# Fitting a helical minibinder to an archaeal DNA-binding protein

An isoleucine stands out at this site on an archaeal DNA-binding protein: it sits on a strand, while the rest of the site is built from helices and loops. Around it lie hydrophobic, polar and charged side chains.

Target sequence: MRSLVARDIKQRSVIIDTNALMIPCQFGVDVFSELKEMGYNKFLVPEEVVKELNKLYVHAKGKDKTAASIALSLLDRCDIVEAEGNPDDVIIKIAEERGAAVVTNDIELKRRLKEKKITTVYLRQKKRLIVG

The binder is a helical miniprotein of 84 residues.

Starting sequence: QSLHERFFELVKKGLLSDKEIEEMFKEVVEEAERKKNRIVYYFLAAFGRAMDNPRIKELFLENMKKYIKGKILKKVLKFWKELQ

All structures and outcomes here come from a structure prediction model, and real binding may differ. Each trial makes one mutation in the working design, the highest-ranked sequence so far, and is compared with it. The model cannot place the starting design reliably on the target, so its contacts are unknown.

## The binder's third helix and C-terminal end

Trial 1 makes A50D, exchanging a methyl group on binder helix 3 for a short acidic side chain. The variant ranks lower and is dropped. Its placement is also uncertain, so contacts offer no explanation, though aspartate generally suits a helix less well than alanine.

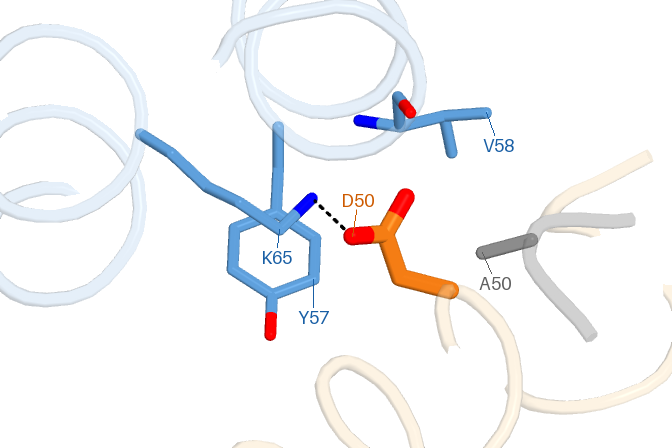
A50D near target Tyr57, Val58 and Lys65, with the old side chain in gray, the new one in orange and target residues in blue. In every panel, a dashed line is a polar contact in that particular model; only those that persist from model to model count as bonds in the text.

In trial 2, R38G removes the long, positive side chain of binder Arg38, also on helix 3. This is predicted to impair binding. No dependable pose emerges, but the flexibility of glycine may loosen the helix.

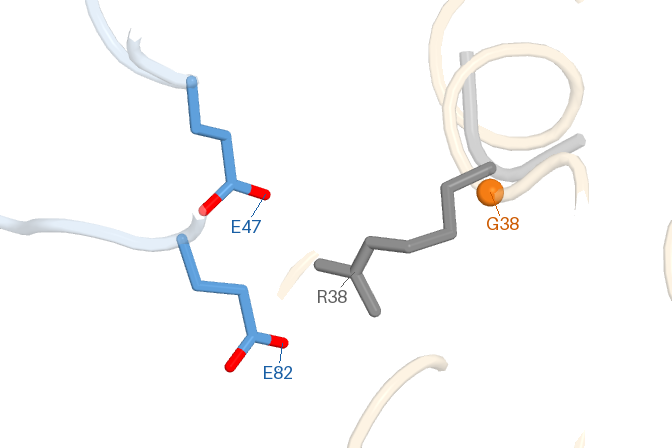
R38G with target Glu47 and Glu82.

Trial 3 moves to binder helix 5, where K75H replaces a flexible lysine with a shorter, mostly neutral ring. The result is inferior by the score. Lost charge or reach could matter, although the complex is too uncertain to show it.

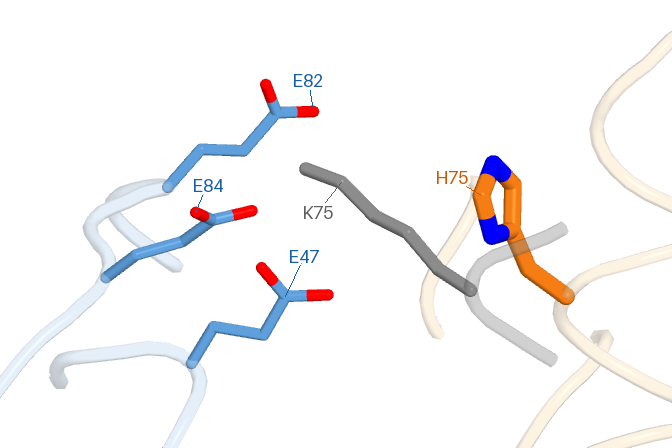
K75H beside target Glu47, Glu82 and Glu84.

A46D, in trial 4, puts a carboxylate in the middle of binder helix 3. It is predicted to weaken binding. With the pose unresolved, the cost could lie in size, charge or helix stability.

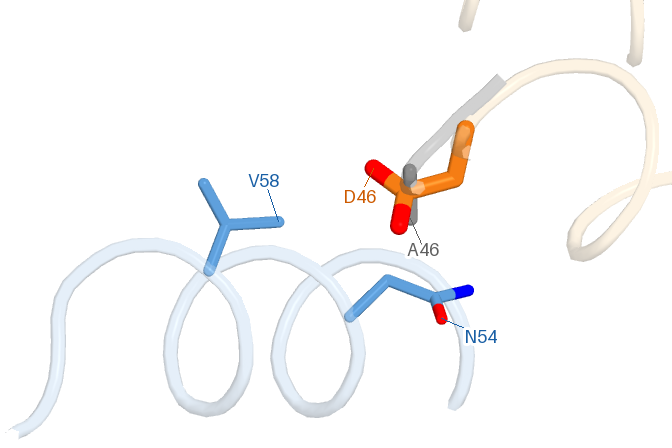
A46D with target Asn54 and Val58.

Trial 5 tests L83E, turning a hydrophobic leucine at the end of binder helix 5 into an acid. The design ranks lower and finds no settled position on the target. The position may prefer a nonpolar side chain.

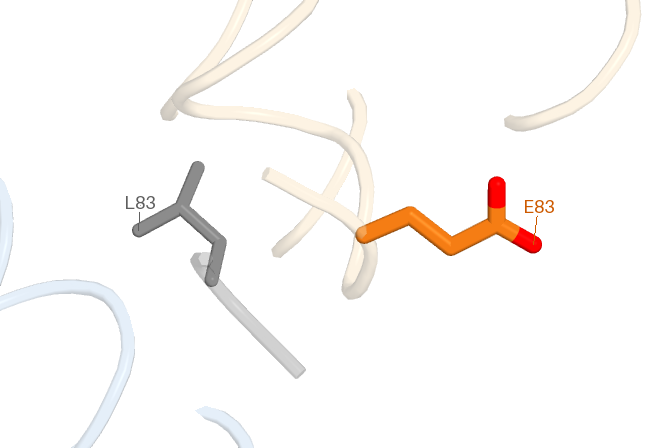
L83E in superimposed binders, with no target residue near enough to draw.

In trial 6, Y42F keeps the aromatic ring of binder Tyr42 on helix 3 and removes only its hydroxyl. Binding is predicted to weaken. That suggests a use for the hydroxyl, though neither model is reliable enough to name a partner.

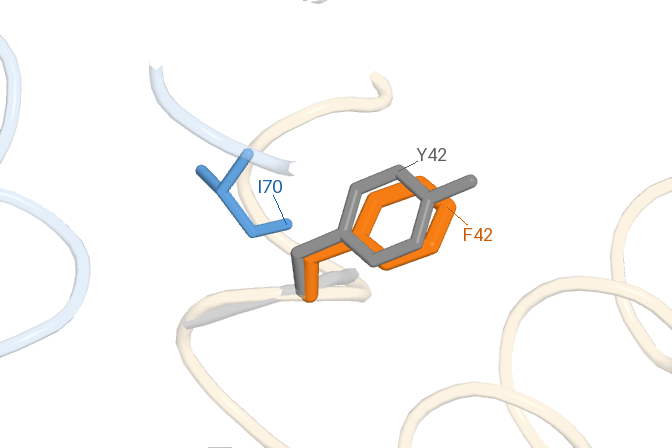
Y42F in superimposed binders, with target Ile70.

Trial 7 makes Q84L, replacing the polar glutamine at the binder's tail with leucine. By the score, the variant is inferior. There are no trustworthy contacts to say why.

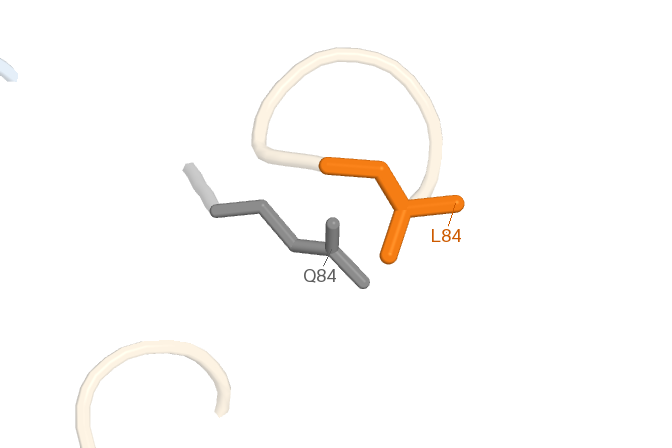
Q84L, with no target residue close enough to show.

Trial 8 returns to binder Leu83 with L83H, offering a polar ring in place of a branched hydrocarbon. The mutation is predicted to impair binding, and the pose stays uncertain. Since histidine and glutamate both fall short, the loss of leucine seems a likelier cause than negative charge alone.

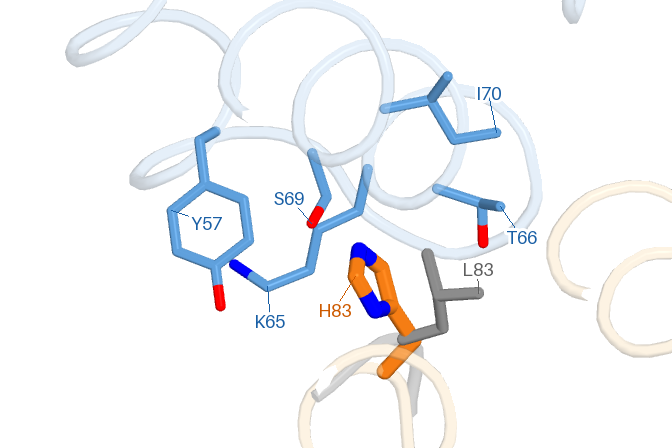
L83H in superimposed binders, with target Tyr57, Lys65, Thr66, Ser69 and Ile70.

E82S, in trial 9, shortens and neutralizes binder Glu82 on helix 5. It ranks lower, so the starting sequence remains the working design. Contacts again cannot be assigned, but serine gives up both a charge and some helix-forming tendency, and either might count.

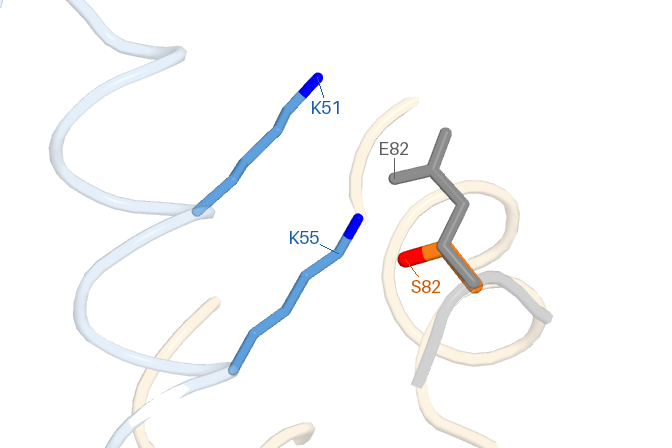
Binder mutation E82S with target Lys51 and Lys55.

## The target's hydrophobic patch and the helix bearing Asn54

Trial 10 makes I39A, trimming a branched side chain on binder helix 3, whose contacts are unknown, to a methyl group. This is predicted to improve binding and is carried forward. The binder now takes a well-defined pose, with its Ala39 against target Val50 and Ile80. A plausible reading is that isoleucine holds the helix away from this hydrophobic patch, while alanine lets it settle.

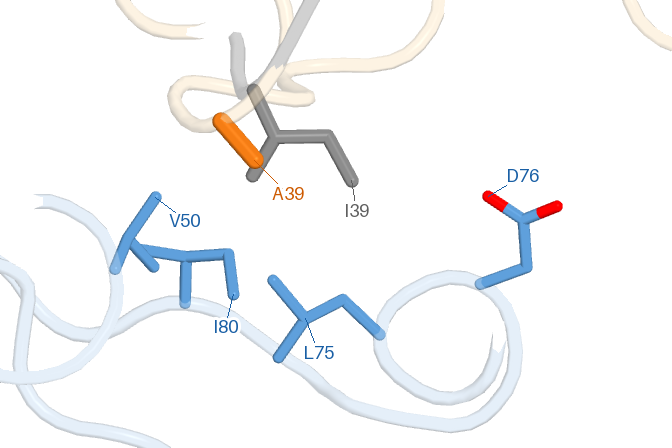
I39A with target Val50, Leu75, Asp76 and Ile80.

Trial 11 tests L83N. In the working design, binder Leu83 rests against target Lys55 and Val58 and makes a backbone hydrogen bond to target His59. The variant ranks far lower, and the model can no longer place it with confidence. Asparagine is near leucine in size but probably a poor partner for valine and the hydrocarbon stem of lysine. A need for nonpolar packing would also fit the glutamate and histidine results, and leucine stays.

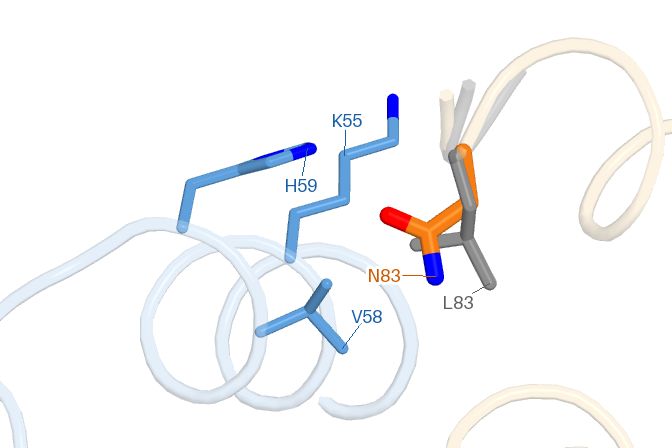
L83N in superimposed binders, with target Lys55, Val58 and His59.

In trial 12, F43N puts a small amide on helix 3 in place of binder Phe43, whose ring lies against target Leu75 and Leu72. The mutation is predicted to strengthen binding greatly and joins the working design. Binder Asn43 gives up the leucine contacts and forms a hydrogen bond with target Asn54. Amides can both donate and accept hydrogen bonds, so they pair well. The gain may come from that pairing, from removing a bulky ring, or from both: a hydrophobic contact is not always the best use of a position.

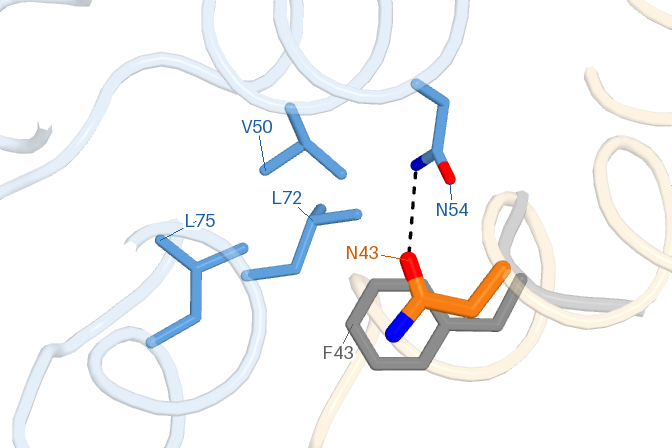
F43N among target Val50, Asn54, Leu72 and Leu75.

Trial 13 makes A39F, placing an aromatic ring where binder Ala39 now touches target Val50, Leu75 and Ile80. The variant is inferior by the score, so alanine is kept. Phenylalanine retains those neighbors and reaches target Asp76 too. However, binder Arg38 loses its packing against target Ile80, and binder Lys75 loses a salt bridge to target Glu84. The ring probably shifts the binder, which agrees with alanine also outranking isoleucine here.

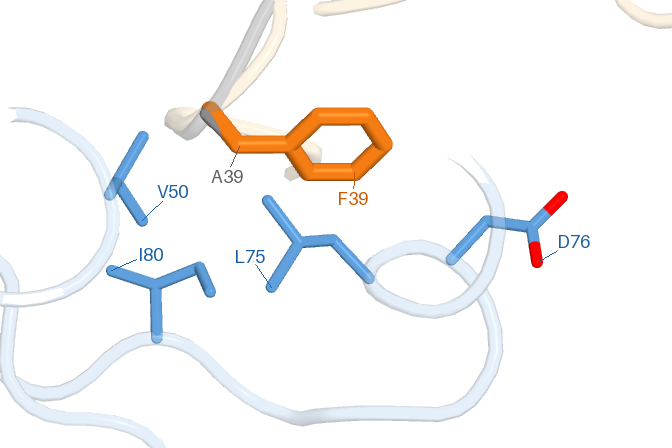
A39F with target Val50, Leu75, Asp76 and Ile80.

A46L, in trial 14, enlarges binder Ala46, which sits against target Asn54. Binding is predicted to weaken sharply, and the mutation is discarded. The variant has no reliable pose to inspect, but the helix likely passes too close to the target to admit leucine. Limited room could also account for the earlier result with aspartate.

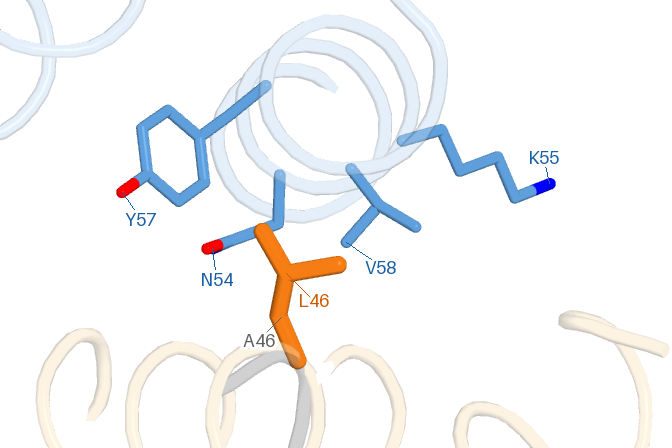
A46L in superimposed binders, with target Asn54, Lys55, Tyr57 and Val58.

## The flanks, from target His59 to the glutamates

Trial 15 makes Q84S at the binder's terminal residue, which only grazes target His59. The ranking is essentially unchanged, and the working design keeps glutamine. Serine makes no consistent contact with the target, so the exchange seems to put little at stake. Both residues are polar, unlike the leucine that ranks lower here in the starting design.

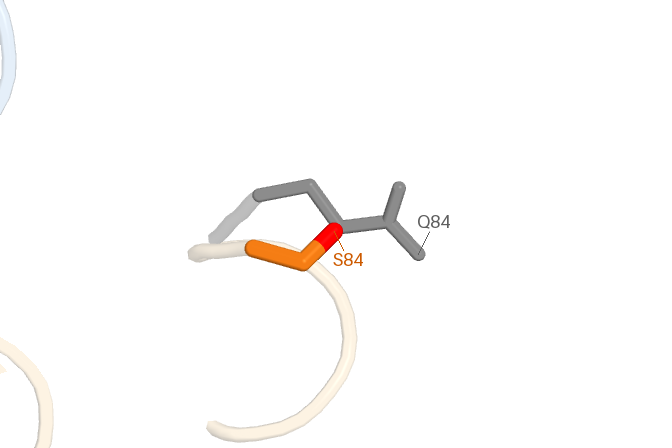
Q84S, with no target residue within drawing distance.

In trial 16, R38L replaces binder Arg38, which forms salt bridges with target Glu47 and Glu82 and leans on target Ile80 and Glu82. The variant ranks higher and becomes the working design. Binder Leu38 cannot form salt bridges, but it nestles against target Glu47, Ile80 and Glu82. Exposed ion pairs often contribute little because water competes for them. Leucine may do more by covering the isoleucine and the carbon portions of the glutamates with a less flexible side chain, something glycine cannot offer.

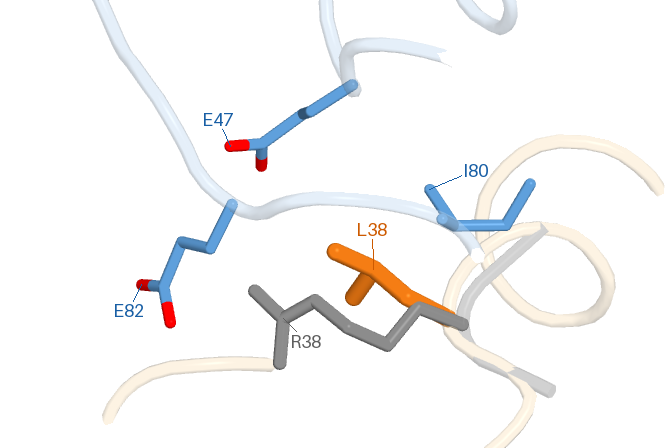
R38L with target Glu47, Ile80 and Glu82.

Trial 17 follows with L38N, putting a polar group of similar size where binder Leu38 meets target Glu47, Ile80 and Glu82. This is predicted to impair binding, and leucine is retained. Asparagine makes a hydrogen bond to target Glu47 but loses the packing. Taken together, the variants at this position suggest that nonpolar coverage is worth more than a polar link.

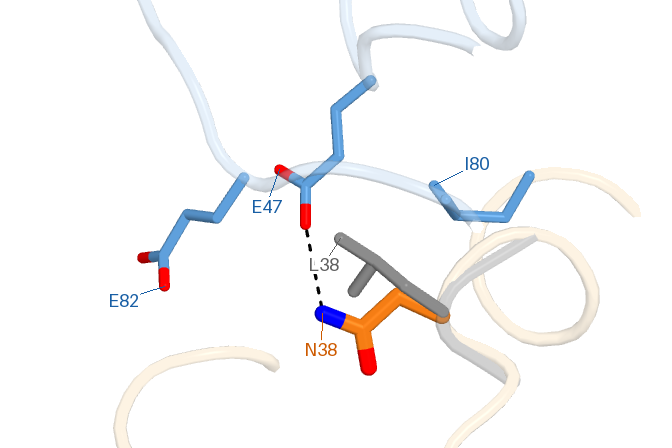
L38N beside target Glu47, Ile80 and Glu82.

Trial 18 tests R49M on helix 3, where binder Arg49 has no persistent partner on the target. The variant is superior by the score, and the mutation is kept. Binder Met49 only brushes target Val58, too little to explain the result with confidence. An uncharged, flexible chain may simply sit more comfortably near valine than arginine does.

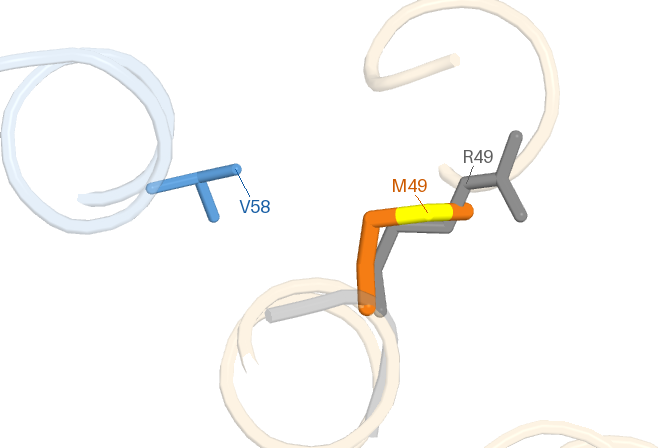
R49M with target Val58.

In trial 19, K75E reverses the charge of binder Lys75, which now forms salt bridges with target Glu47 and Glu82 and also lies against the latter. The design ranks lower, so lysine stays. The new glutamate sits near the like charge of target Glu84, and binder Leu38 loses its contact with target Glu47. Lost attraction and added repulsion are the likely causes. Mostly neutral histidine also falls short of lysine here, consistent with a preference for positive charge.

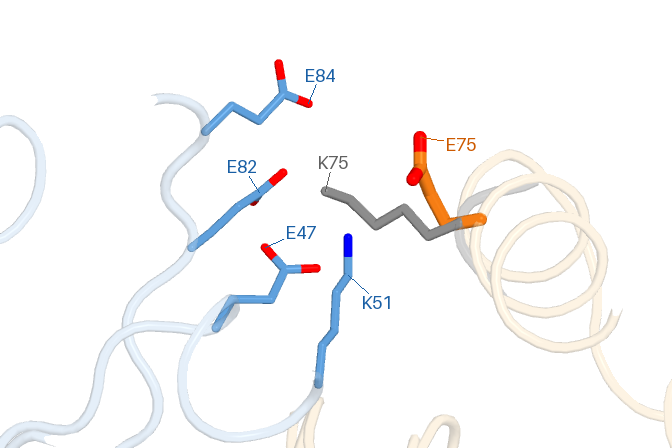
K75E with target Glu47, Lys51, Glu82 and Glu84.

## The interface as a whole

The best design overall is the one from trial 18, carrying R38L, I39A, F43N and R49M. It ranks far higher than the start, and its interface is predicted with confidence.

Final sequence: QSLHERFFELVKKGLLSDKEIEEMFKEVVEEAERKKNLAVYYNLAAFGMAMDNPRIKELFLENMKKYIKGKILKKVLKFWKELQ

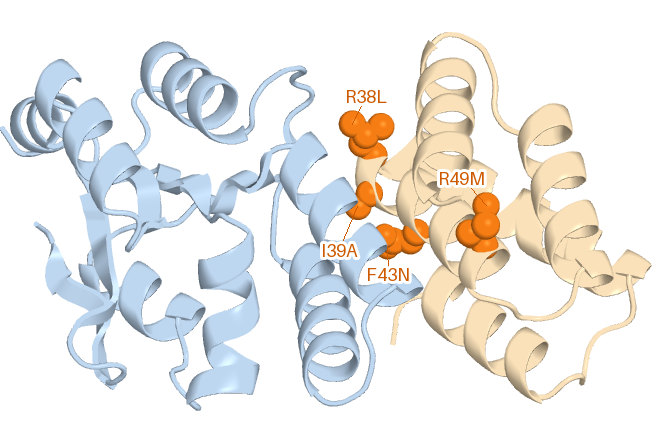
The whole final complex, with the target in pale blue, the binder in pale orange and the side chains that differ from the start as orange spheres.

On binder helix 3, the predictions favor a close fit. Leucine at binder position 38 covers target Ile80 and the nearby glutamates. Small alanines suit binder positions 39, against target Val50 and Ile80, and 46, against target Asn54. Between them, binder Asn43 supplies a hydrogen bond to target Asn54. Binder Tyr42 lies across target Glu47, Val50 and Lys51 and hydrogen bonds to that glutamate, which may explain its advantage over phenylalanine.

On helix 5, they favor complementary charges and nonpolar packing. Binder Lys75 pairs with target Glu47 and Glu82, the binder's own Glu82 pairs with target Lys55, and binder Leu83 rests on target Lys55 and Val58. Binder Lys71 also pairs with target Glu82, and binder Phe79 covers target Lys51, Asn54 and Lys55, though neither position is tested by mutation.

The choices to avoid in the binder, by these predictions, are larger side chains at 39 and 46, phenylalanine at 43, polar replacements for the leucines at 38 and 83, and a negative charge at 75. The favored binder is small where it approaches the target closely, nonpolar over target Ile80 and Val58, and oppositely charged where helix 5 meets the target's glutamates and Lys55.